The target is a head-tail joining protein from a viral metagenome, possibly a single domain of it.

Target sequence: MSEPAVLELELPLERFNMVAAGLQFVIGRPDTEEWLYLLWDKHFDEVLCRCGDMTARVKCVRVFYDDHIKLNKWRIELGKVIATENWGEANPVDIILESTVLG

Starting binder sequence: GEESEEERRRRRRRRRRRKFERLALRILLAANGNAPSLANLSEEEKIRIIAEALGVPYDAVKNFFYYSDIVLEDFEFDEELLALFGLV

Co-folded model of the target and the binder:
């Protein structure tokens, strides 16, 4: 009996809330040596997202490289939220305002 | 002095960002208002329900859910992606 292959990601609060709510379909990562090492030719069953003490376990649909975009060419496609820990109800409005404002 | 080309590009970028933020806010409010009913639905069903609720094209909602990470982390993406959000 094999355990699921799990990709672990640390997310800022705003992104975590979208994932936990089932509203984040893709997480992007940059085209760096670190992410190449972690993602190239790998299979994952699940993505375990963390933010502080909160976790969200999500099905991993696929990981692929998208050369048609400028940033975050590694695309981690998420499926159904399997379980969360220590997560309360999120307010997506705050997510958008905080994530899109630059100071 | 006259507005430089760099200033025009910066103003255009700010307008596009504001349009995207308004679309994103509408999508998130619709999703939040429907969150319990959306949790167990497929991606296609979530997109369809939200697009119908907002009266916006299916593809605009789909592209938001697939590419919002780029805008939420950085304000630049290519013209093709901007067009899919109706920002150009």
């Amino acid at each position: 009996m094999s355990e699921p292959a799990v990709l672990e990601l640390e997310l800022p609060l705003e992104r975590f809330n979208m994932v936990a709510a089932g509203l984040q379909f893709v997480i992007g990562r940059p085209d760096t040596e670190e992410w190449l090492y972690l993602l190239w030719d790998k299979h994952f069953d699940e993505v375990l997202c963390r933010c502080g003490d909160m976790t969200a376990r999500v099905k991993c649909v696929r990981v692929f490289y998208d050369d048609h975009i400028k940033l975050n060419k590694w695309r981690i496609e998420l499926g159904k939220v399997i379980a969360t820990e220590n997560w309360g109800e999120a307010n997506p409005v705050d997510i958008i305002l905080e994530s899109t404002v630059l100071g | 002095g006259e507005e430089s080309e760099e200033e025009r590009r910066r103003r255009r970028r700010r307008r596009r960002r504001r349009k995207f933020e308004r679309l994103a806010l509408r999508i998130l409010l619709a999703a939040n208002g429907n969150a319990p009913s959306l949790a167990n639905l497929s991606e296609e069903e979530k997109i369809r329900i939200i697009a119908e609720a907002l009266g916006v094209p299916y593809d605009a909602v789909k592209n938001f859910f697939y590419y919002s990470d780029i805008v939420l982390e950085d304000f630049e993406f290519d013209e093709e992606l901007l067009a899919l959000f109706g920002l150009v």

All structures and binding effects described here are computed predictions, not measurements.

What happens when the starting binder takes Glu43Trp, Phe65Tyr and Asp78Tyr? The candidate is predicted to be deleterious. Neither it nor the start settles into a reliable pose, so contacts cannot explain the difference. The start remains the reference, the best design so far.

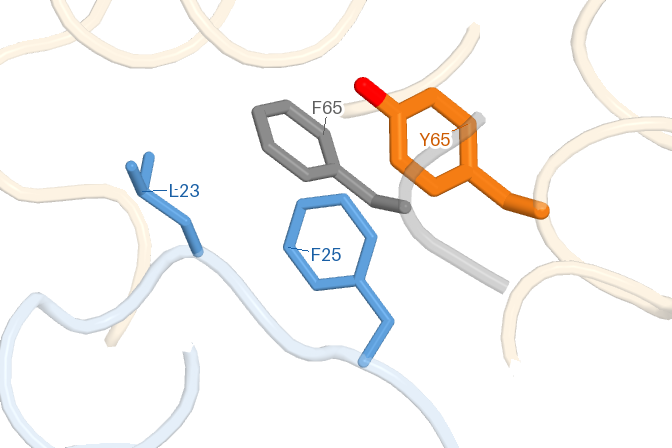
Phe65Tyr near target Leu23 and Phe25, with the old side chain gray, the new one orange and target residues blue. Each close-up shows one of several predicted models, with close polar atoms joined by dashes; the discussion ignores those that don't recur across predictions.

How do Glu43Asn and Ile47Glu compare with the start? Predicted affinity increases, and this becomes the reference. A defined pose emerges, with both new side chains against target Phe25. Asn43 also hydrogen-bonds to the backbone of target Leu78, a plausible anchor, although the mutations are not tested separately.

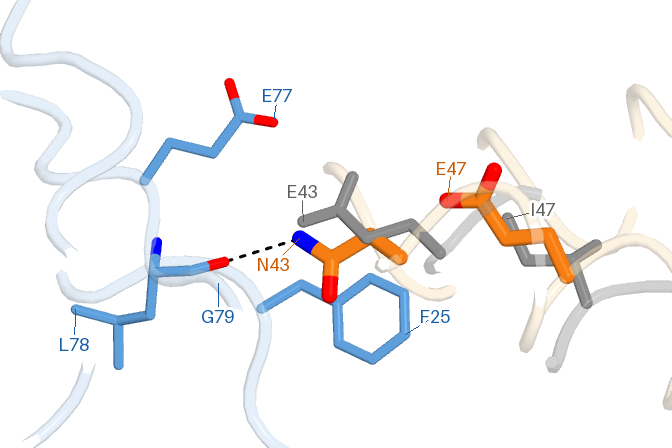
Glu43Asn and Ile47Glu with target Phe25, Glu77, Leu78 and Gly79.

What do Arg26Met, Leu38Ile, Ala39Arg and Glu73Asp do? Together they are predicted to be neutral, and the reference stays. In a shifted pose, Arg39 packs against target Val81, where Ala39 made a backbone hydrogen bond. Asp73 hydrogen-bonds to target Asn72 in place of Glu73's salt bridge to target Arg15, which binder Glu21 now engages. Gains and losses may cancel.

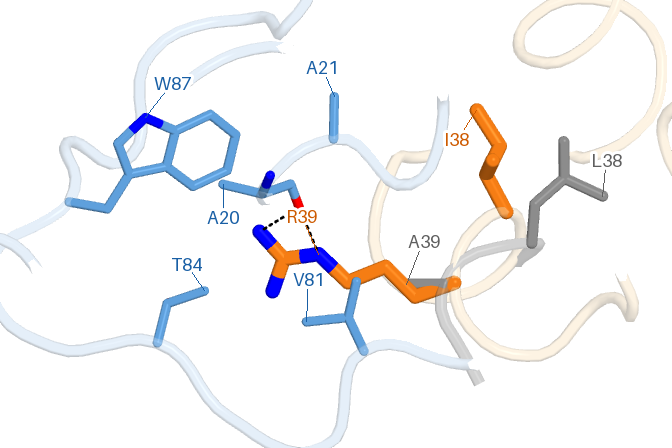
Ala39Arg and Leu38Ile near target Ala21, Val81 and Trp87.

How does the binder respond to Glu21Lys, Ala31Arg, Phe65Asn and Asp69Tyr? Predicted affinity decreases sharply, so none is kept. No reliable pose remains. In the reference, Phe65 packs against target Phe25, while Asp69 forms a salt bridge with target Arg75 and a hydrogen bond to the target's Gly28 backbone. Removing both an aromatic contact and a paired charge could account for the drop.

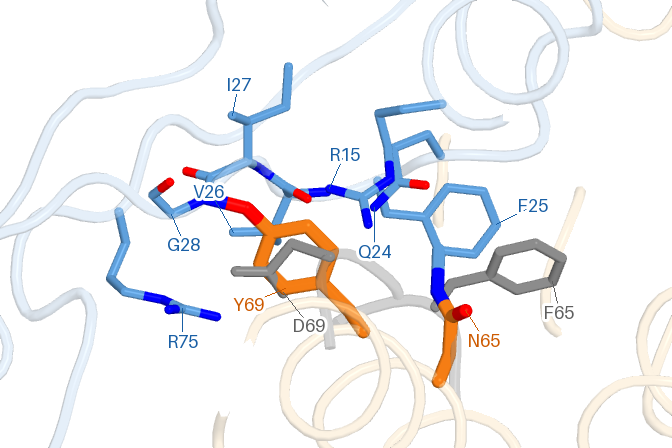
Asp69Tyr and Phe65Asn near target Phe25, Gly28 and Arg75.

And Leu29Tyr, Ala31Leu and Asp69Glu? This set is predicted to be deleterious and is dropped. The pose becomes uncertain. Glutamate retains Asp69's charge but may be too long for its site. Alternatively, the larger residues at 29 and 31 may crowd target Val93 and Leu23, which their predecessors only brush.

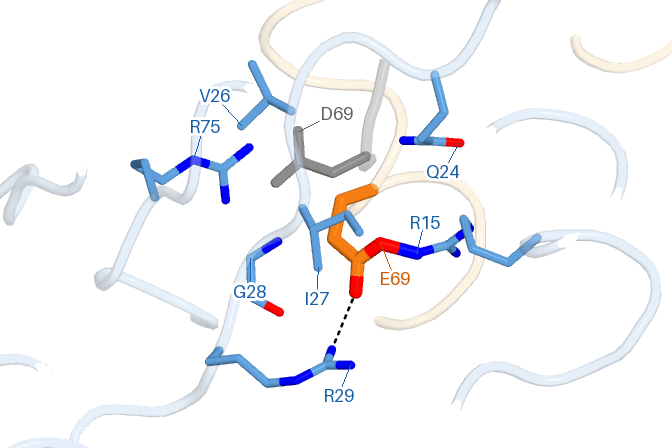
Asp69Glu near target Arg15, Gly28 and Arg75.

What is the effect of Asn43Phe with Tyr66Arg? Predicted affinity decreases, leaving the reference unchanged. The candidate cannot be placed with confidence. Phenylalanine lacks the amide that lets Asn43 bond to the target's Leu78 backbone, and arginine lacks the ring that Tyr66 lays against target Phe64. Either loss could matter.

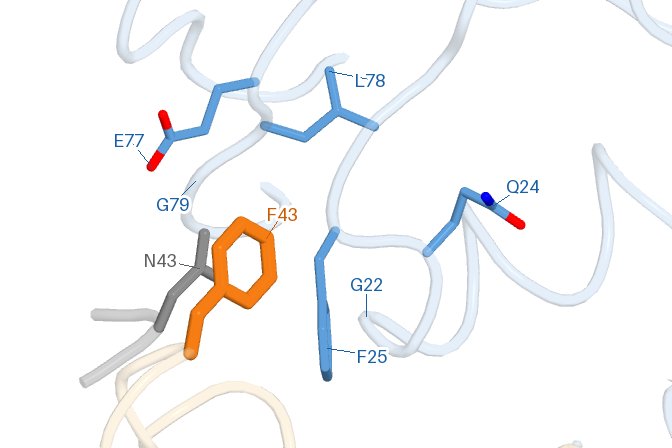
Asn43Phe near target Phe25, Glu77 and Leu78.

Where do Leu25Val and Glu47Phe lead? They are predicted to be deleterious and are discarded. With no dependable pose, explanations are tentative: valine may fall short of target Leu97, which Leu25 touches, and a rigid ring at 47 may fit poorly beside target Phe25.

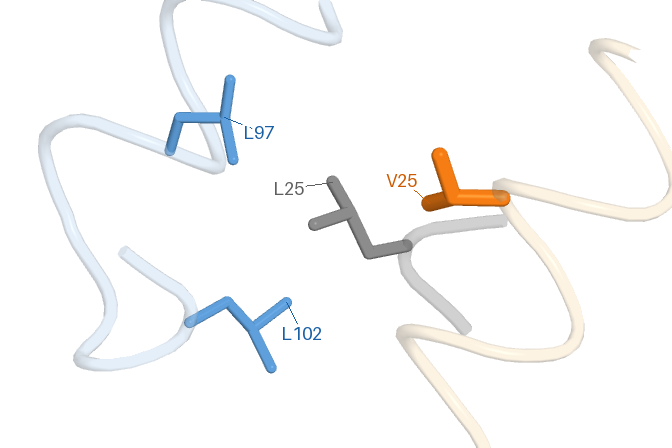
Leu25Val, laid onto the reference pose, near target Leu97 and Leu102.

How do Ser68His, Asp69Glu, Ile70Leu and Glu73Gln fare? Predicted affinity decreases, and the reference holds. The pose is unresolved. Previously, Ser68 hydrogen-bonded to target Gln24, Ile70 packed against target Ile69, and Glu73 paired with target Arg15. Asp69Glu again appears in a weaker-scoring candidate, but with too many companions to take the blame alone.

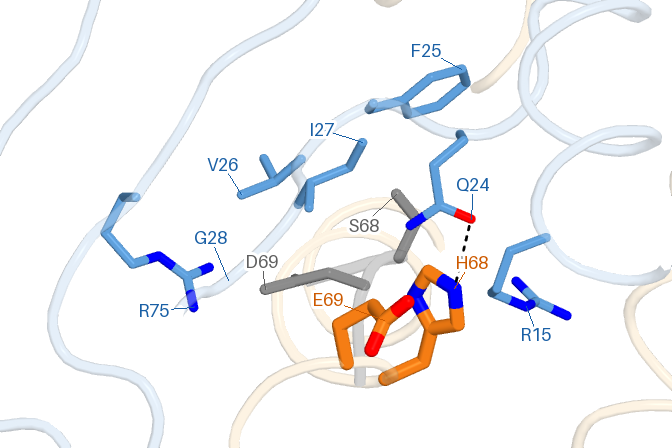
Asp69Glu and Ser68His near target Gln24, Gly28 and Arg75.

What about Asn32Asp, Asn43Val and Asp69Trp? The combination is predicted to be strongly deleterious and is set aside. It has no trustworthy pose. Valine and tryptophan cannot reproduce the polar links of Asn43 and Asp69 to the target's strands, and a charge at 32 may disturb Asn32's contacts with target Asn91 and Val93.

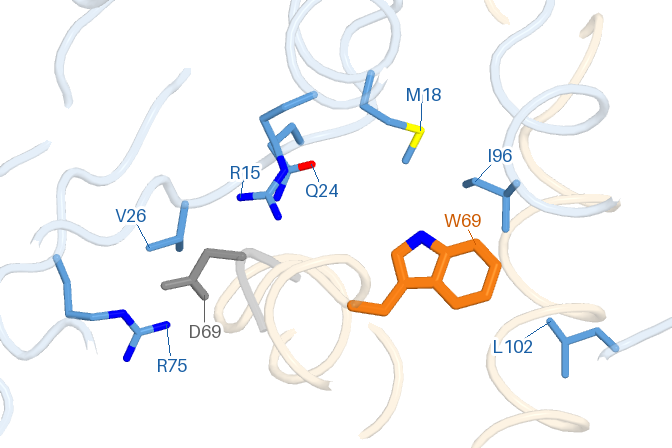
Asp69Trp, laid onto the reference pose, near target Arg15, Val26 and Arg75.

What follows from Arg17Val, Ala35Ile and Ile70Tyr? Predicted affinity increases, making this the reference. Ile35 reaches target Pro92, where alanine had no steady partner, and Tyr70 adds target Asn72 to the existing contact with target Ile69. Position 17 stays off the interface. As the pose shifts, binder Glu21 engages target Arg15 and Met18, and binder Leu25 meets target Leu23. Broader packing may outweigh the loss of Ala39's backbone bond to target Val81.

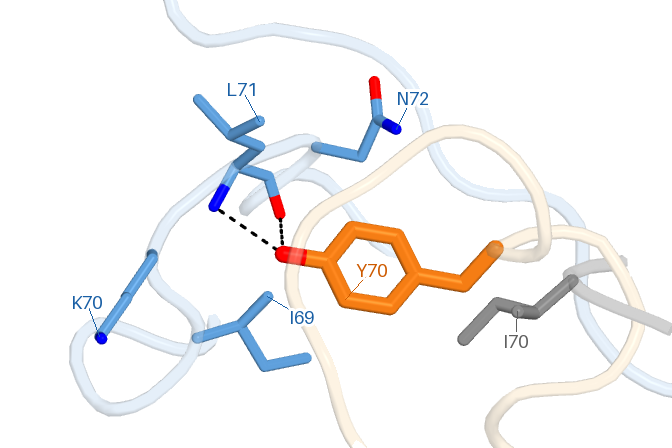
Ile70Tyr with target Ile69, Leu71 and Asn72.

How does the pair Glu73Gln and Asp74Ser perform? A large decrease in affinity is predicted, so the reference stands. Both acids only graze the target's loop around Leu71, and Gln73 actually gains a hydrogen bond to target Asn72. The cost may lie elsewhere: the binder shifts, and its first helix loses the contacts with target Arg15, Met18 and Leu23.

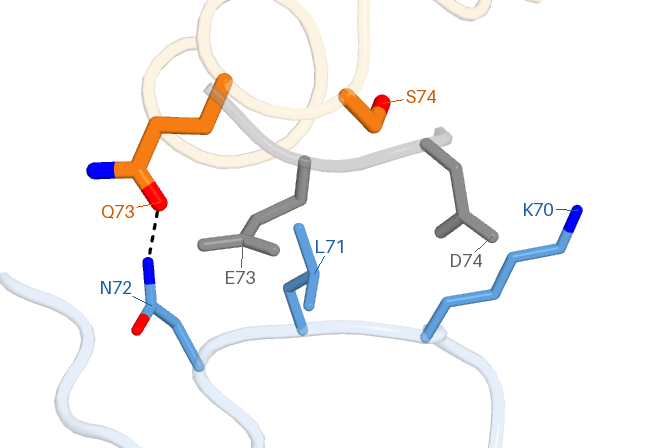
Glu73Gln and Asp74Ser near target Lys70, Leu71 and Asn72.

What comes of Ser42Val and Phe65Trp? They are predicted to be strongly deleterious and are not retained. The pose is no longer well defined. Ser42 has only a marginal contact with target Lys80, whereas Phe65 sits against target Phe25, so the bulkier tryptophan is the likelier, though unproven, cause.

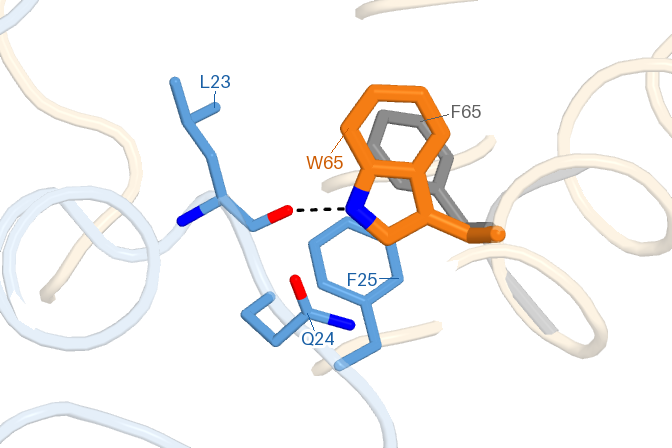
Phe65Trp near target Leu23, Gln24 and Phe25.

What changes with Leu28Ala and Ser42Lys? Predicted affinity decreases steeply, and neither goes forward. Alanine gives up Leu28's packing against target Leu23, probably leaving a hydrophobic gap. Lys42 finds no steady partner and may be repelled by target Lys80, which serine brushed.

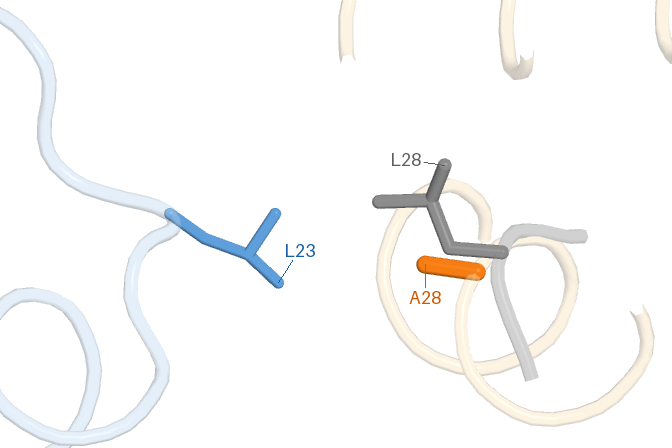
Leu28Ala beside target Leu23.

How do Arg16Lys, Asn40Gln, Glu47Ile and Ile50Val affect the design? They are predicted to be beneficial, and the candidate becomes the reference. Gln40 hydrogen-bonds to the backbone of target Val81, replacing Asn40's bond to target Lys80. Position 47, isoleucine again, offers target Phe25 a nonpolar partner, while 16 and 50 make no steady target contact. The shifted binder also brings Arg22 against target Thr100, and Leu25 and Arg26 against target Leu97, though Tyr66 loses some contacts. No single mutation can be credited.

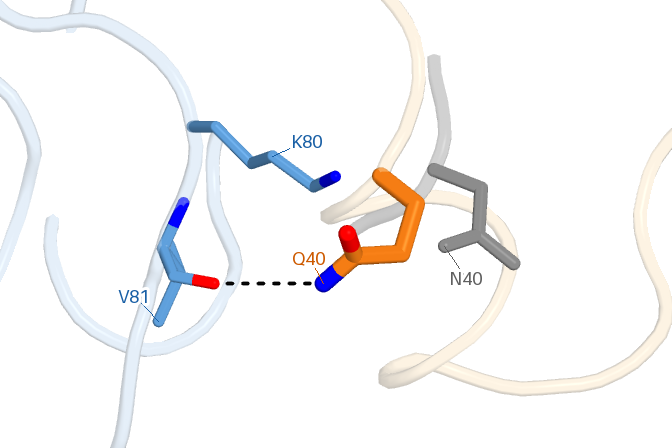
Asn40Gln with target Lys80 and Val81.

What do Leu25Gln and Glu73Asn bring? Predicted affinity decreases, so both are dropped. Leu25 nestles among target Leu23, Ile96 and Leu97, and polar glutamine holds none of them. In the altered pose, binder Arg18 and Glu21 also lose their salt bridges to target Glu14 and Arg15. Glu73 has no steady contact to lose, which points toward position 25.

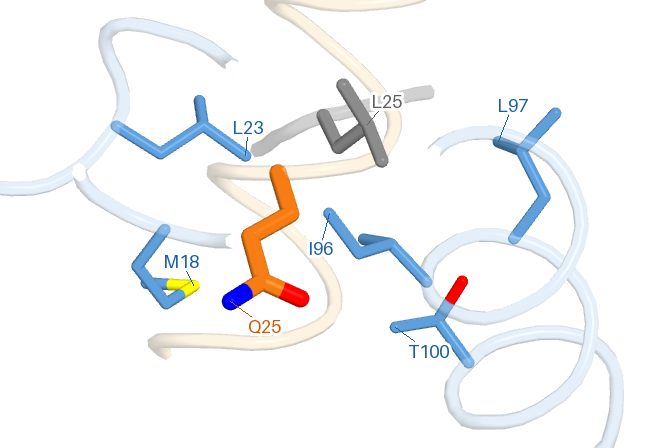
Leu25Gln near target Leu23, Ile96 and Leu97.

How do Phe64Arg and Asp74Ser compare with the reference? The pair is predicted to be beneficial and is carried forward. The mutated sites explain little: position 64 has no steady target contact, and 74 only skims target Leu71, before and after. Nearby, binder Tyr70 gains packing against target Leu71, and binder Asp78 against target Lys70. Asp74Ser is thus tolerated here, hinting that its earlier result owes more to Glu73Gln or to that different background.

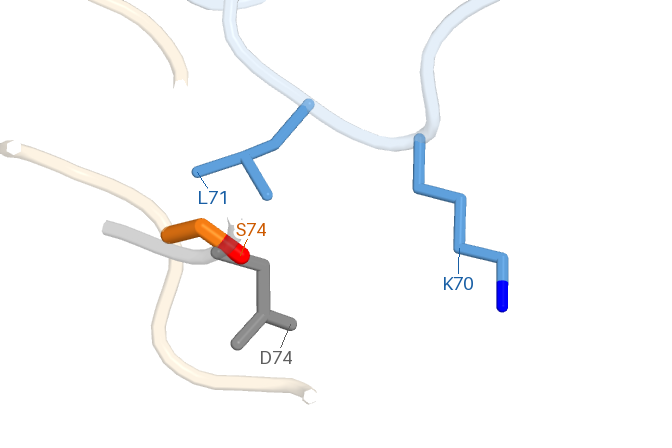
Asp74Ser near target Lys70 and Leu71.

What is the result of Glu21Asp, Phe65Ala and Phe75Val? Predicted affinity decreases greatly, and the reference is kept. No convincing pose survives. Alanine cannot cover target Phe25 as Phe65 does, and the shorter Asp21 may miss Glu21's partners, target Arg15 and Met18. Phe75 only grazes target Leu71.

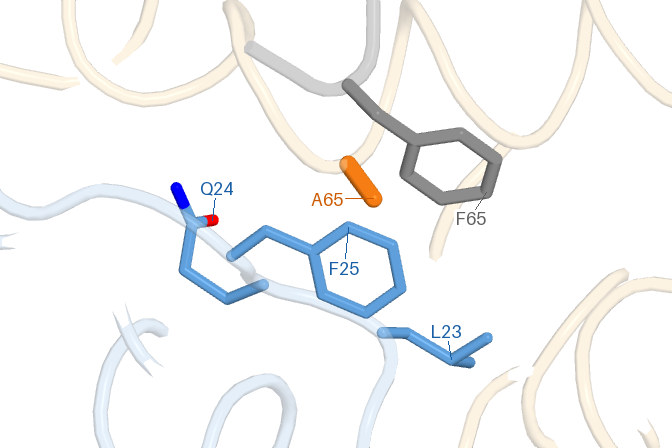
Phe65Ala near target Leu23, Gln24 and Phe25.

The best design overall is the reference that gained Phe64Arg and Asp74Ser. It also carries Arg16Lys, Arg17Val, Ala35Ile, Asn40Gln, Glu43Asn, Ile50Val and Ile70Tyr. Its interface is confidently modelled, and it is predicted to bind far better than the start.

Final binder sequence: GEESEEERRRRRRRRKVRKFERLALRILLAANGNIPSLAQLSNEEKIRIVAEALGVPYDAVKNRFYYSDYVLESFEFDEELLALFGLV

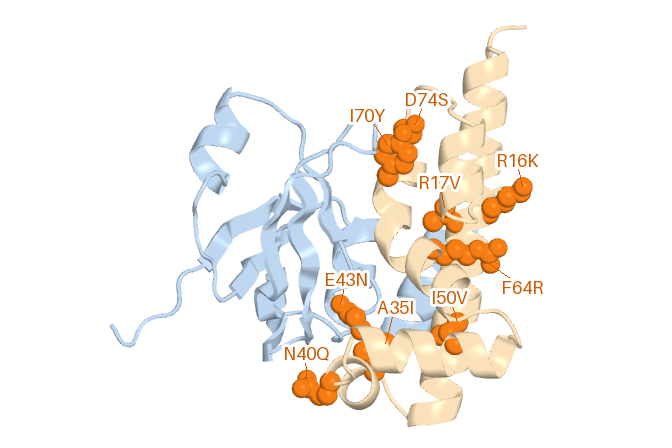
The final complex, with the target pale blue, the binder pale orange and side chains that differ from the start as orange spheres.

The predictions favor hydrophobic cover for the target's nonpolar patches. Binder Ile47, Phe65 and Tyr66 surround target Phe25. Binder Leu25 fills the patch formed by target Leu23, Ile96 and Leu97, Ile35 meets target Ala21, Trp87 and Val93, and Tyr70 lies against target Ile69 and Leu71.

They also favor well-placed polar groups. Binder Asn43 and Gln40 bond to the target backbone at Leu78 and Val81, and the short acid Asp69 links target Gly28 and Arg75. Binder Arg18, Glu21 and Asp78 complement the charges of target Glu14, Arg15 and Lys70, respectively.

The changes to avoid are shrinking Leu25 or Leu28, making position 25 polar, and replacing Asn43, Phe65 or Asp69, even with close relatives such as tryptophan at 65 or glutamate at 69. Because every candidate combines mutations, these preferences are inferences from the predicted patterns.